# Designing a minibinder against a probable chorismate pyruvate-lyase

The surface covered by this 66-residue helical minibinder is a stretch of β-sheet and neighbouring loops on a probable chorismate pyruvate-lyase, where hydrophobic side chains lie among charged ones.

Target sequence: MITFPVSLSADWQCASLFSDLSSAEQEWLFEPHSLTAKLKSRSQCFSVKVLSEQEFELSAEQQQLLGCTQTTALNREVLLLCDNKPVVYAQSWLPASVNAANNKLHNMGERPLGDVIFQDPQLTRTDIEIARFNTQHSLQQLVAQLKLPSQSLLGRRSLFSLKDYKFLVCEVFLPGAYLY

Starting binder: MSKKFMDMLSEETLGVYLIFFAMQDGMDLEEAREFVEEKKEEYKKMGVNLNLTFEEILKIVKSNNQ

Backbone model:
């Protein structure tokens, strides 16, 4: 029924062009750190459901956003659930990186334990773009399969950085998410 | 993740991707360690070796700011 990757084709615009956002919309759309950590802190039960994890070709636009020449990427599509309710659909693109020419000597000097990394996520998010998805968008097929009401949706698209690696991450807030 | 795609990645890149998945999934340190070890075994069965330890992968990901 659902075909992957779910299309997020939309009029993605720089966050600065959205001047009429509510306080709640600003809080969630402009979260500079991990959205997962924020959701987990606001719920009693948090979980993730992986919908798809497949390799696809990057579009020219995606390659330009990522600044990469690679055409193949891992696409990971998940639902983030708060108290057993899906509130975010996330789609991540992880290219076959040309930055793979790292050496193992960096790994031999220290043995850090990363409690801080996992308790206080160090992911940075840059170049946030926002889009609206009307009720006629093909994404609404996912919303219907989840048995959620049809409504206009807000999404964000940004680059996540982890060390020298960049990932393209899109997040769509589903009906019932806090920002609505 | 297919063997063909993983063969295009260095061990470091593959390890970084696993840390990203663990973080995206909201795992704590011990959950992430288990997840990475499970994936290493799964990939080994597919003919892909990831010889870096969980601690070595964390060193790759660590930023200067904690």
């Amino acid at each position: 029924m659902i075909t992957f990757p779910v299309s997020l084709s939309a009029d993605w615009q720089c966050a600065s062009l959205f001047s009429d956002l509510s306080s709640a919309e600003q809080e969630w759309l402009f979260e500079p750190h991990s959205l997962t950590a924020k959701l987990k802190s606001r719920s009693q039960c948090f979980s993730v459901k992986v919908l798809s994890e497949q390799e696809f070709e990057l579009s020219a636009e995606q390659q330009q956003l990522l600044g990469c020449t690679q055409t193949t990427a891992l696409n990971r599509e998940v639902l983030l659930l708060c108290d057993n309710k899906p509130v975010v659909y996330a789609q991540s693109w992880l290219p076959a990186s040309v930055n793979a020419a790292n050496n193992k000597l960096h790994n031999m000097g220290e043995r850090p334990l990363g409690d801080v990394i996992f308790q206080d996520p160090q992911l940075t998010r840059t170049d946030i773009e926002i889009a609206r998805f009307n009720t006629q968008h093909s994404l609404q097929q996912l919303v219907a399969q989840l048995k959620l009401p049809s409504q206009s949706l807000l999404g964000r698209r940004s680059l996540f950085s982890l060390k020298d690696y960049k990932f393209l991450v899109c997040e769509v807030f589903l009906p019932g998410a806090y920002l609505y | 993740m297919s063997k063909k795609f993983m063969d295009m990645l260095s061990e470091e890149t593959l390890g970084v991707y696993l840390i990203f998945f663990a973080m995206q999934d909201g795992m704590d340190l011990e959950e992430a360690r288990e997840f990475v070890e499970e994936k290493k075994e799964e990939y080994k069965k597919m003919g892909v070796n990831l010889n870096l330890t969980f601690e070595e992968i964390l060193k790759i990901v660590k930023s200067n700011n904690q």

Every structure here is computed, and every effect on binding is judged from those models rather than measured.

## 1. K59E

Is binding preserved, improved, or reduced following K59E? It is predicted to be preserved. Neither lysine nor glutamate at this helix 4 position keeps steady contact with the target, which may explain why reversing the charge matters little. The starting design remains the running best.

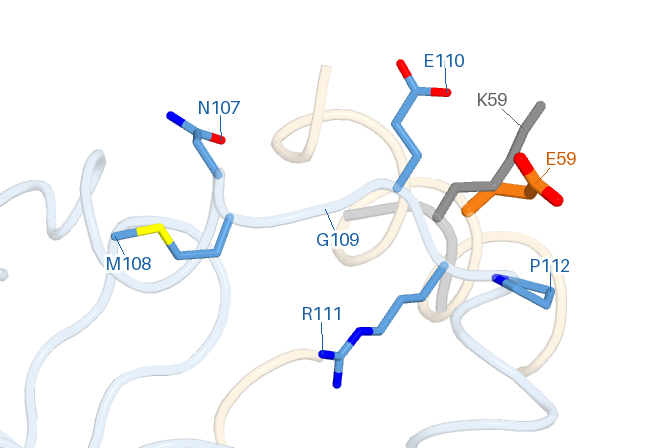
K59E near target Glu110 and Arg111, with the old side chain gray, the new one orange and target residues blue. Dashes in these pictures mark polar contacts in a single prediction; the description keeps to bonds found in a majority of the models.

## 2. S2N

Would the S2N variant be preferred over the running best? Yes, it is predicted to bind better, and S2N is carried forward. In the binder's opening loop, Ser2 hydrogen-bonds to target Glu55, whereas Asn2 has no steady partner. The pose shifts: binder Met1 forms a backbone hydrogen bond with target Glu53, and binder Glu12 and Val16 meet target Lys163 and Phe167, although binder Phe5 loses some packing. The benefit seems indirect.

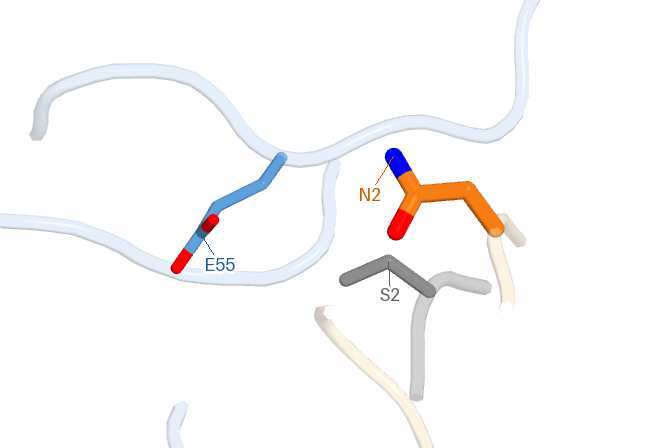
S2N beside target Glu55.

## 3. F20L

What happens to binding if F20L is introduced? Predicted binding falls sharply. Binder Phe20, on helix 2, lies against target Ser92, Leu94, Phe167 and Val169. Leucine reaches only target Leu162 and Phe167, in a shifted pose. This hydrophobic patch probably needs the breadth of a ring, and Phe20 stays.

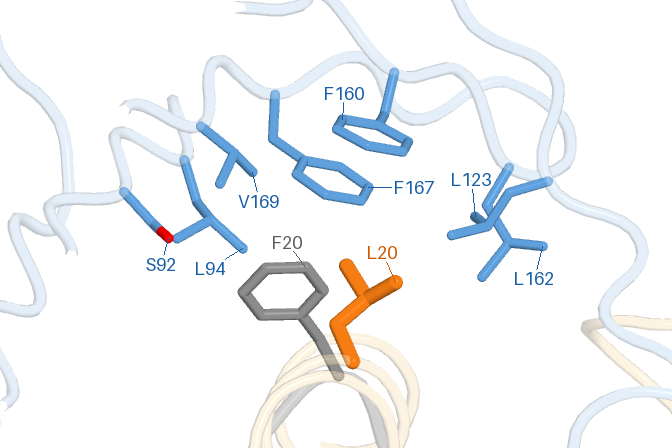
F20L among target Ser92, Leu94, Leu162, Phe167 and Val169.

## 4. F5I

Does F5I preserve, improve, or reduce binding? It reduces predicted binding. Binder Phe5, on helix 1, rests on target Glu55 and Leu74, while isoleucine touches target Gln54 and Glu55. Trading a hydrophobic partner for a polar one may be the cost. The mutation is dropped.

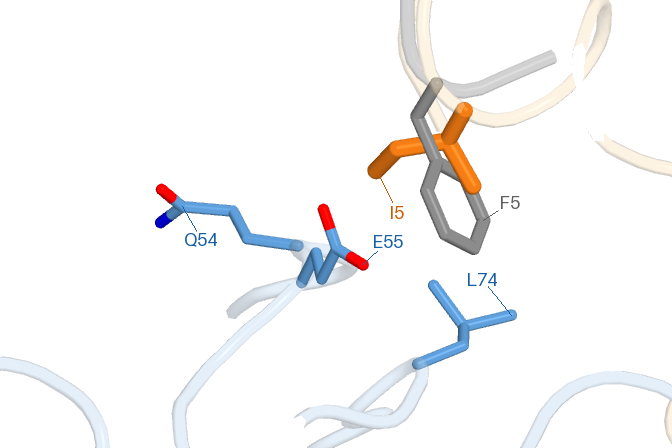
F5I with target Gln54, Glu55 and Leu74.

## 5. L58K

Would L58K be preferred for engaging the target? No, the running best is predicted to bind far better. Binder Leu58, on helix 4, sits against target Phe118. Lysine gives up that contact, the pose moves, and binder Met23 also leaves the ring. A charged side chain probably makes a poor cover for this aromatic loop residue.

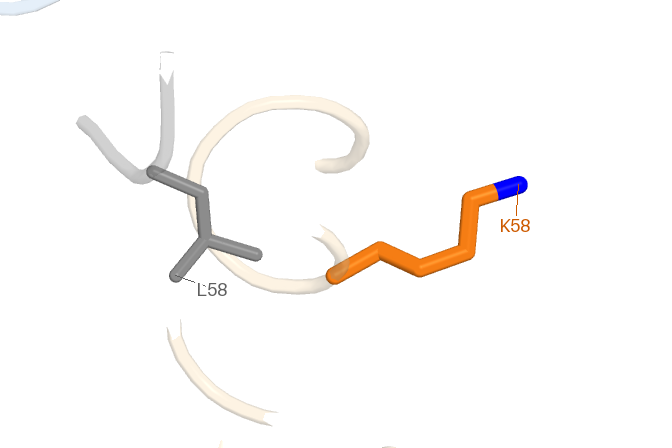
L58K, with the old binder laid onto the new pose and no target residue close enough to draw.

## 6. M1L+F5Y+S10L

Suppose M1L+F5Y+S10L goes in: what happens to binding? It decreases greatly in the model, so none is kept. Binder Met1 had bonded to target Glu53 through its backbone and, with binder Phe5, covered target Leu74. Neither replacement holds a steady contact, and binder position 10 has none before or after. The lost N-terminal contacts are a plausible cause, but no single mutation can be blamed.

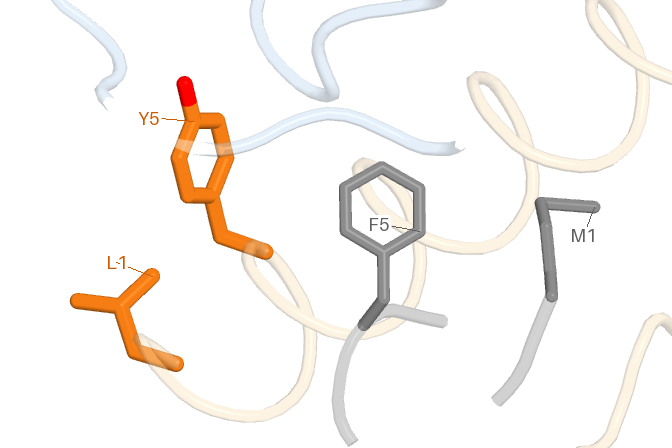
F5Y and M1L, with the old binder laid onto the new pose and no target residue near enough to show.

## 7. M23D+D25L+L58N

Is binding preserved, improved, or reduced after M23D+D25L+L58N? It is predicted to be greatly reduced, and the variant cannot be placed reliably. In the running best, Met23 touches target Ile117, Phe118 and Pro121, binder Leu58 shares that phenylalanine, and binder Asp25 forms a salt bridge with target Arg76. The discarded set makes hydrophobic contact residues polar and removes a paired charge, any of which could hurt.

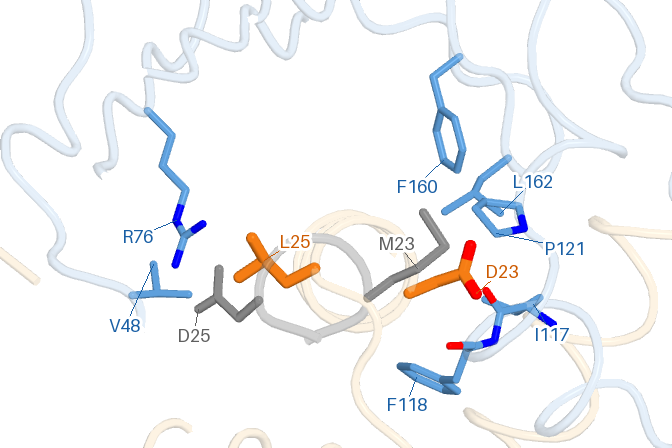
M23D and D25L laid onto the earlier design's pose, near target Val48, Arg76, Ile117 and Phe118.

## 8. Q66N

Would Q66N be favored over the running best? No, neither is predicted to bind better. The binder's terminal Gln66 only grazes target His106, and asparagine finds no lasting partner, so there seems little to lose. Gln66 stays.

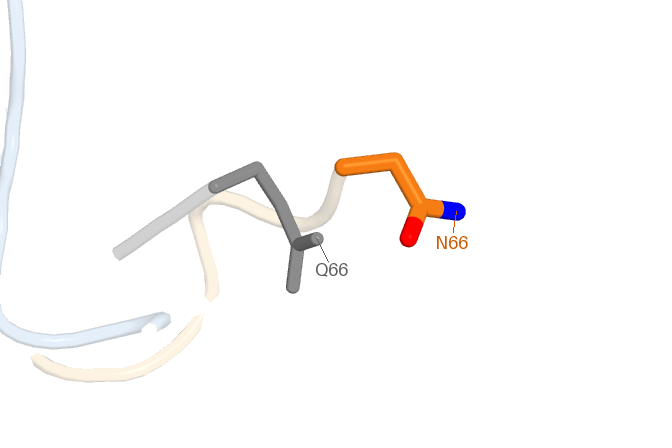
Q66N, with no target residue within drawing distance.

## 9. E12D

What does E12D do to binding? Predicted binding decreases, and the mutation is set aside. Binder Glu12, early in helix 2, forms a salt bridge with target Lys163. Aspartate keeps the charge but is one methylene shorter, perhaps too short for that bridge. It merely brushes the target as the pose shifts, and binder Thr13 loses a hydrogen bond to target Tyr165.

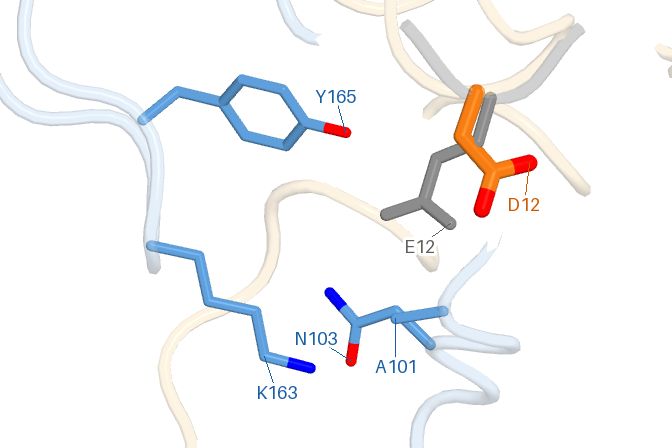
E12D with target Ala101, Asn103, Lys163 and Tyr165.

## 10. F54V+I60W+N64I

Does binding hold, improve, or weaken with F54V+I60W+N64I? It is expected to weaken, so the running best stands. On binder helix 4, Val54 loses a glancing contact with target Phe118, while the bulky tryptophan adds target Asn103 and Leu105. Binder positions 60 and 64 still touch target Lys163, but the pose shifts and its salt bridge with binder Glu12 breaks. That loss may outweigh the added packing, though the mutations' effects cannot be separated.

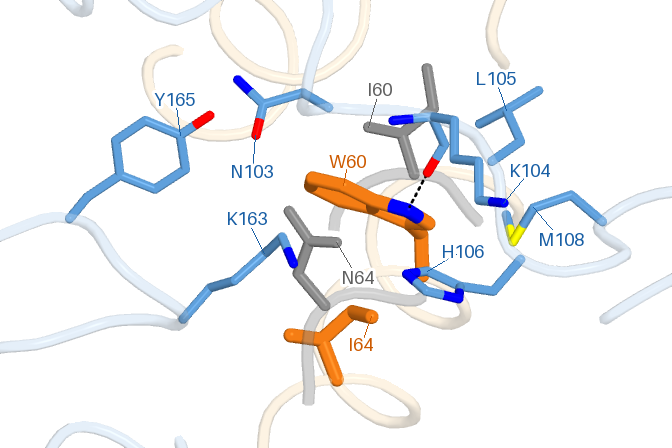
I60W and N64I near target Asn103, Leu105 and Lys163.

## 11. Y17F+L29H+K62R

Would Y17F+L29H+K62R be preferred over the running best? Yes, its predicted binding is better, and all three are carried forward. Binder Phe17, on helix 2, keeps tyrosine's contacts with target Leu74, Leu94 and Phe167 while giving up hydrogen bonds to the target backbone. Binder His29, on helix 3, only skims target Phe118, where leucine had packed, and binder Arg62, on helix 4, comes just within reach of target Gly114 and Asp115.

Elsewhere, binder Glu12 and Asn65 gain hydrogen bonds to target Tyr165 and Asp164. Which mutation helps is unresolved.

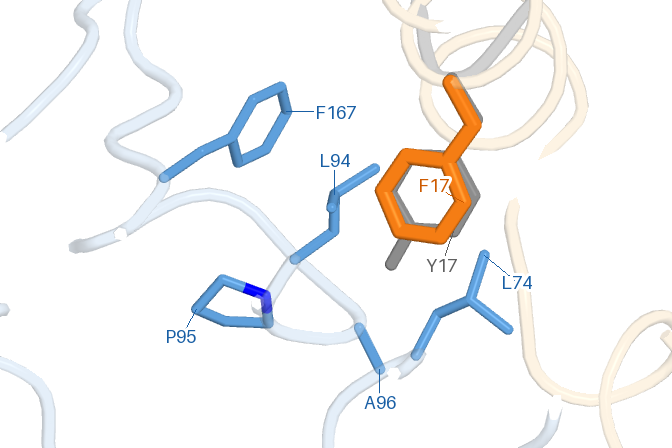
Y17F with target Leu74, Leu94, Pro95 and Phe167.

## 12. T13Y

If T13Y is introduced, what happens to binding? It drops steeply in the prediction. Binder Thr13, on helix 2, hydrogen-bonds to target Tyr165 through both backbone and side chain. Tyrosine loses those bonds, bonds instead to the backbone of target Pro95, and spreads over target Ala96 and Ser97. The pose moves, suggesting that the ring is too large for this site. Thr13 stays.

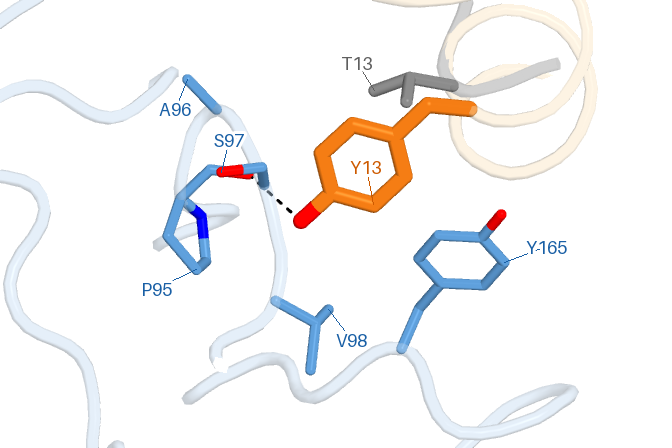
T13Y beside target Pro95, Ala96, Ser97 and Tyr165.

## 13. Q24M

Is binding preserved, improved, or reduced following Q24M? It is predicted to improve, and Q24M joins the running best. Binder Gln24, late in helix 2, hydrogen-bonds to target Arg76 and Ser92. Methionine exchanges these for packing against target Phe160 and Val169, keeping the backbone bond to target Thr36. Binder Phe20 also gains target Leu123. A flexible nonpolar chain apparently suits this spot better than an amide, which must shed water to enter.

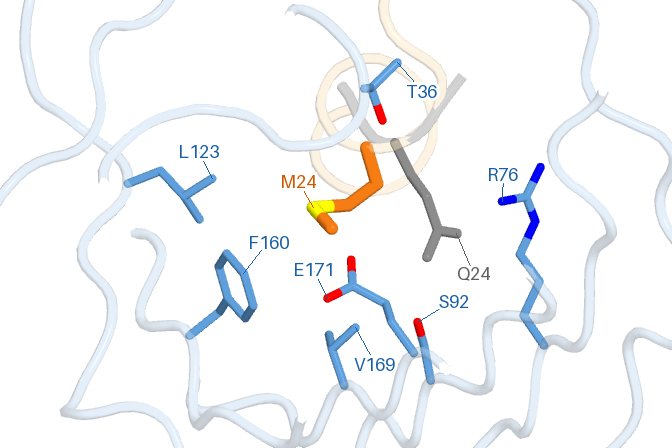
Q24M among target Thr36, Arg76, Ser92, Phe160 and Val169.

## 14. M1I+I19K+R62M

Would M1I+I19K+R62M engage the target better? No, the running best is far ahead in predicted binding, and the variant has no dependable pose. Beforehand, binder Met1 contacts target Glu53 and Leu74, while binder Ile19 and, by now, Arg62 both lean on target Phe118. Lysine beside that ring recalls L58K, but either accompanying mutation could contribute.

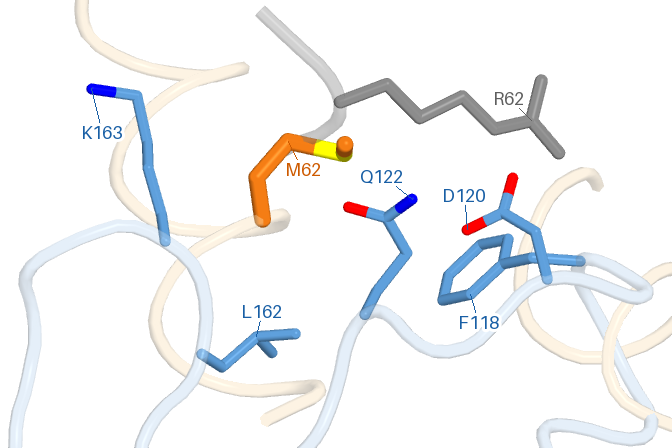
R62M laid onto the earlier design's pose, near target Phe118 and Gln122.

## 15. F17R

What becomes of binding with F17R? Modelled binding decreases, so binder Phe17 stays. Arginine still touches target Leu74 and Leu94, adding a salt bridge to target Glu55 and a hydrogen bond to the target backbone. However, it leaves target Phe167, and binder Met1 and Phe5 each lose a contact. The new polar links apparently fail to repay those losses.

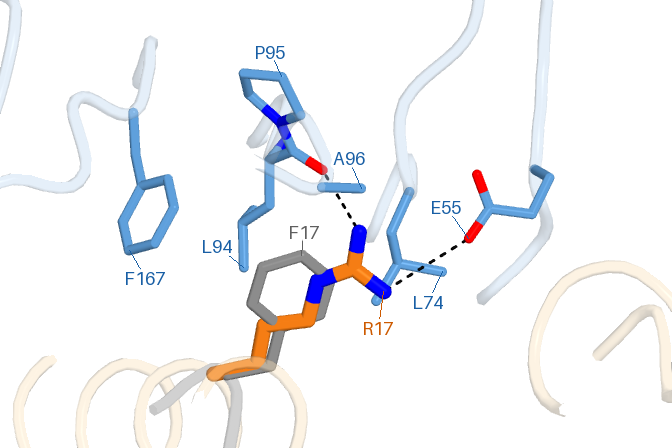
F17R with target Glu55, Leu74, Leu94 and Phe167.

## 16. F21P

Does F21P preserve, improve, or reduce binding? It greatly reduces predicted binding and is dropped. Binder Phe21 lies across target Leu74, Arg76 and Leu94, whereas the variant yields no trustworthy pose. Proline removes both the ring and a backbone hydrogen-bond donor, so it may disturb helix 2 as well as the packing.

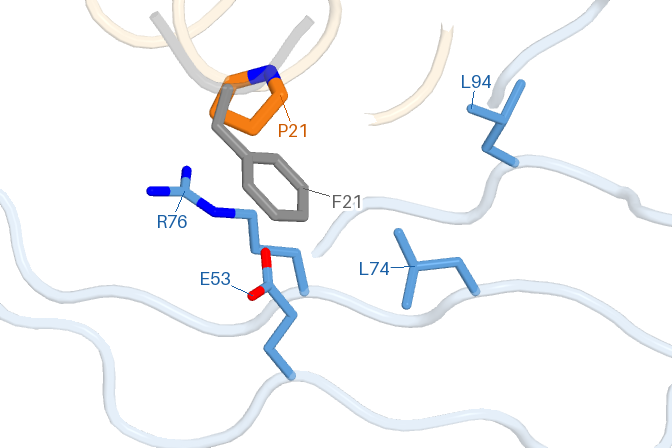
F21P near target Leu74, Arg76 and Leu94.

## 17. N64S

Would N64S be preferred over the running best? No, the two are predicted to bind about equally. At this stage neither asparagine nor serine in the binder's tail holds on to the target, consistent with the small effect. Asn64 stays.

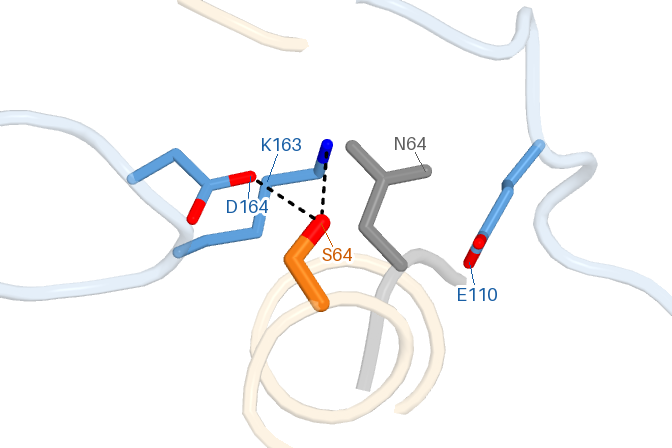
N64S with target Glu110, Lys163 and Asp164.

## 18. F17L

Suppose F17L is introduced: what happens to binding? It is predicted to decrease, and the mutation is not kept. Leucine retains target Leu94 and Phe167 but misses target Leu74. Together with F17R, this suggests that an aromatic ring at binder position 17 best spans the patch.

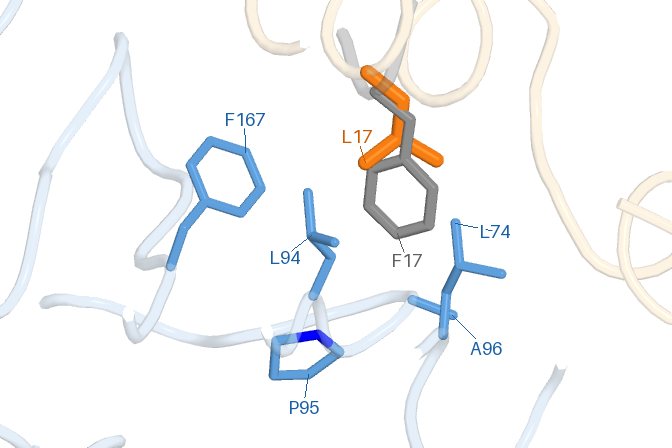
F17L beside target Leu74, Leu94 and Phe167.

## What this target wants from a binder

The best design overall comes from trial 13. It carries S2N+Y17F+Q24M+L29H+K62R, has a confidently modelled interface, and is predicted to bind far better than the start.

Final binder: MNKKFMDMLSEETLGVFLIFFAMMDGMDHEEAREFVEEKKEEYKKMGVNLNLTFEEILKIVRSNNQ

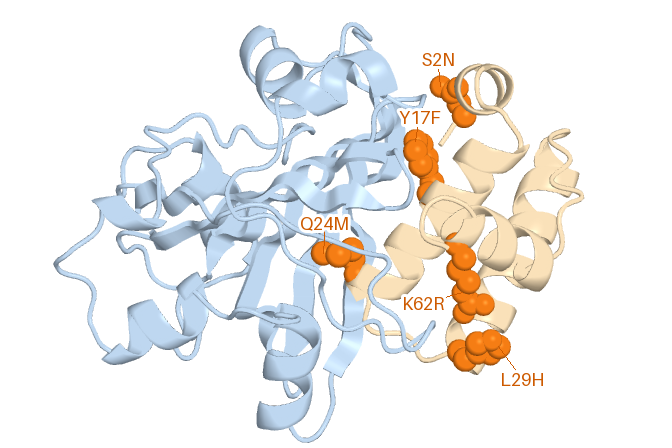
The whole final complex, with the target pale blue, the binder pale orange and side chains that differ from the start as orange spheres.

The predictions favor a hydrophobic face on binder helix 2, with aromatic rings at 17, 20 and 21 and methionine at 24, covering target Leu74, Leu94, Phe160, Phe167 and Val169. Alongside, they favor nonpolar side chains at binder 19, 23 and 58 around target Phe118, although only 58 is tested alone.

At the edges, the favored design keeps binder Met1 and Phe5 on target Leu74, a glutamate at binder 12 reaching target Lys163, and a small hydrogen-bonding threonine at binder 13 against target Tyr165. Binder Asp25 pairs with target Arg76, though its contribution is not isolated. Binder positions 59, 64 and 66 tolerate the single mutations tried.

The predictions argue against shrinking the central rings, placing charge at the nonpolar positions around target Phe118, adding bulk at binder 13, or putting proline in helix 2. They also suggest that an extra hydrogen bond or salt bridge is a poor trade here when it costs hydrophobic packing.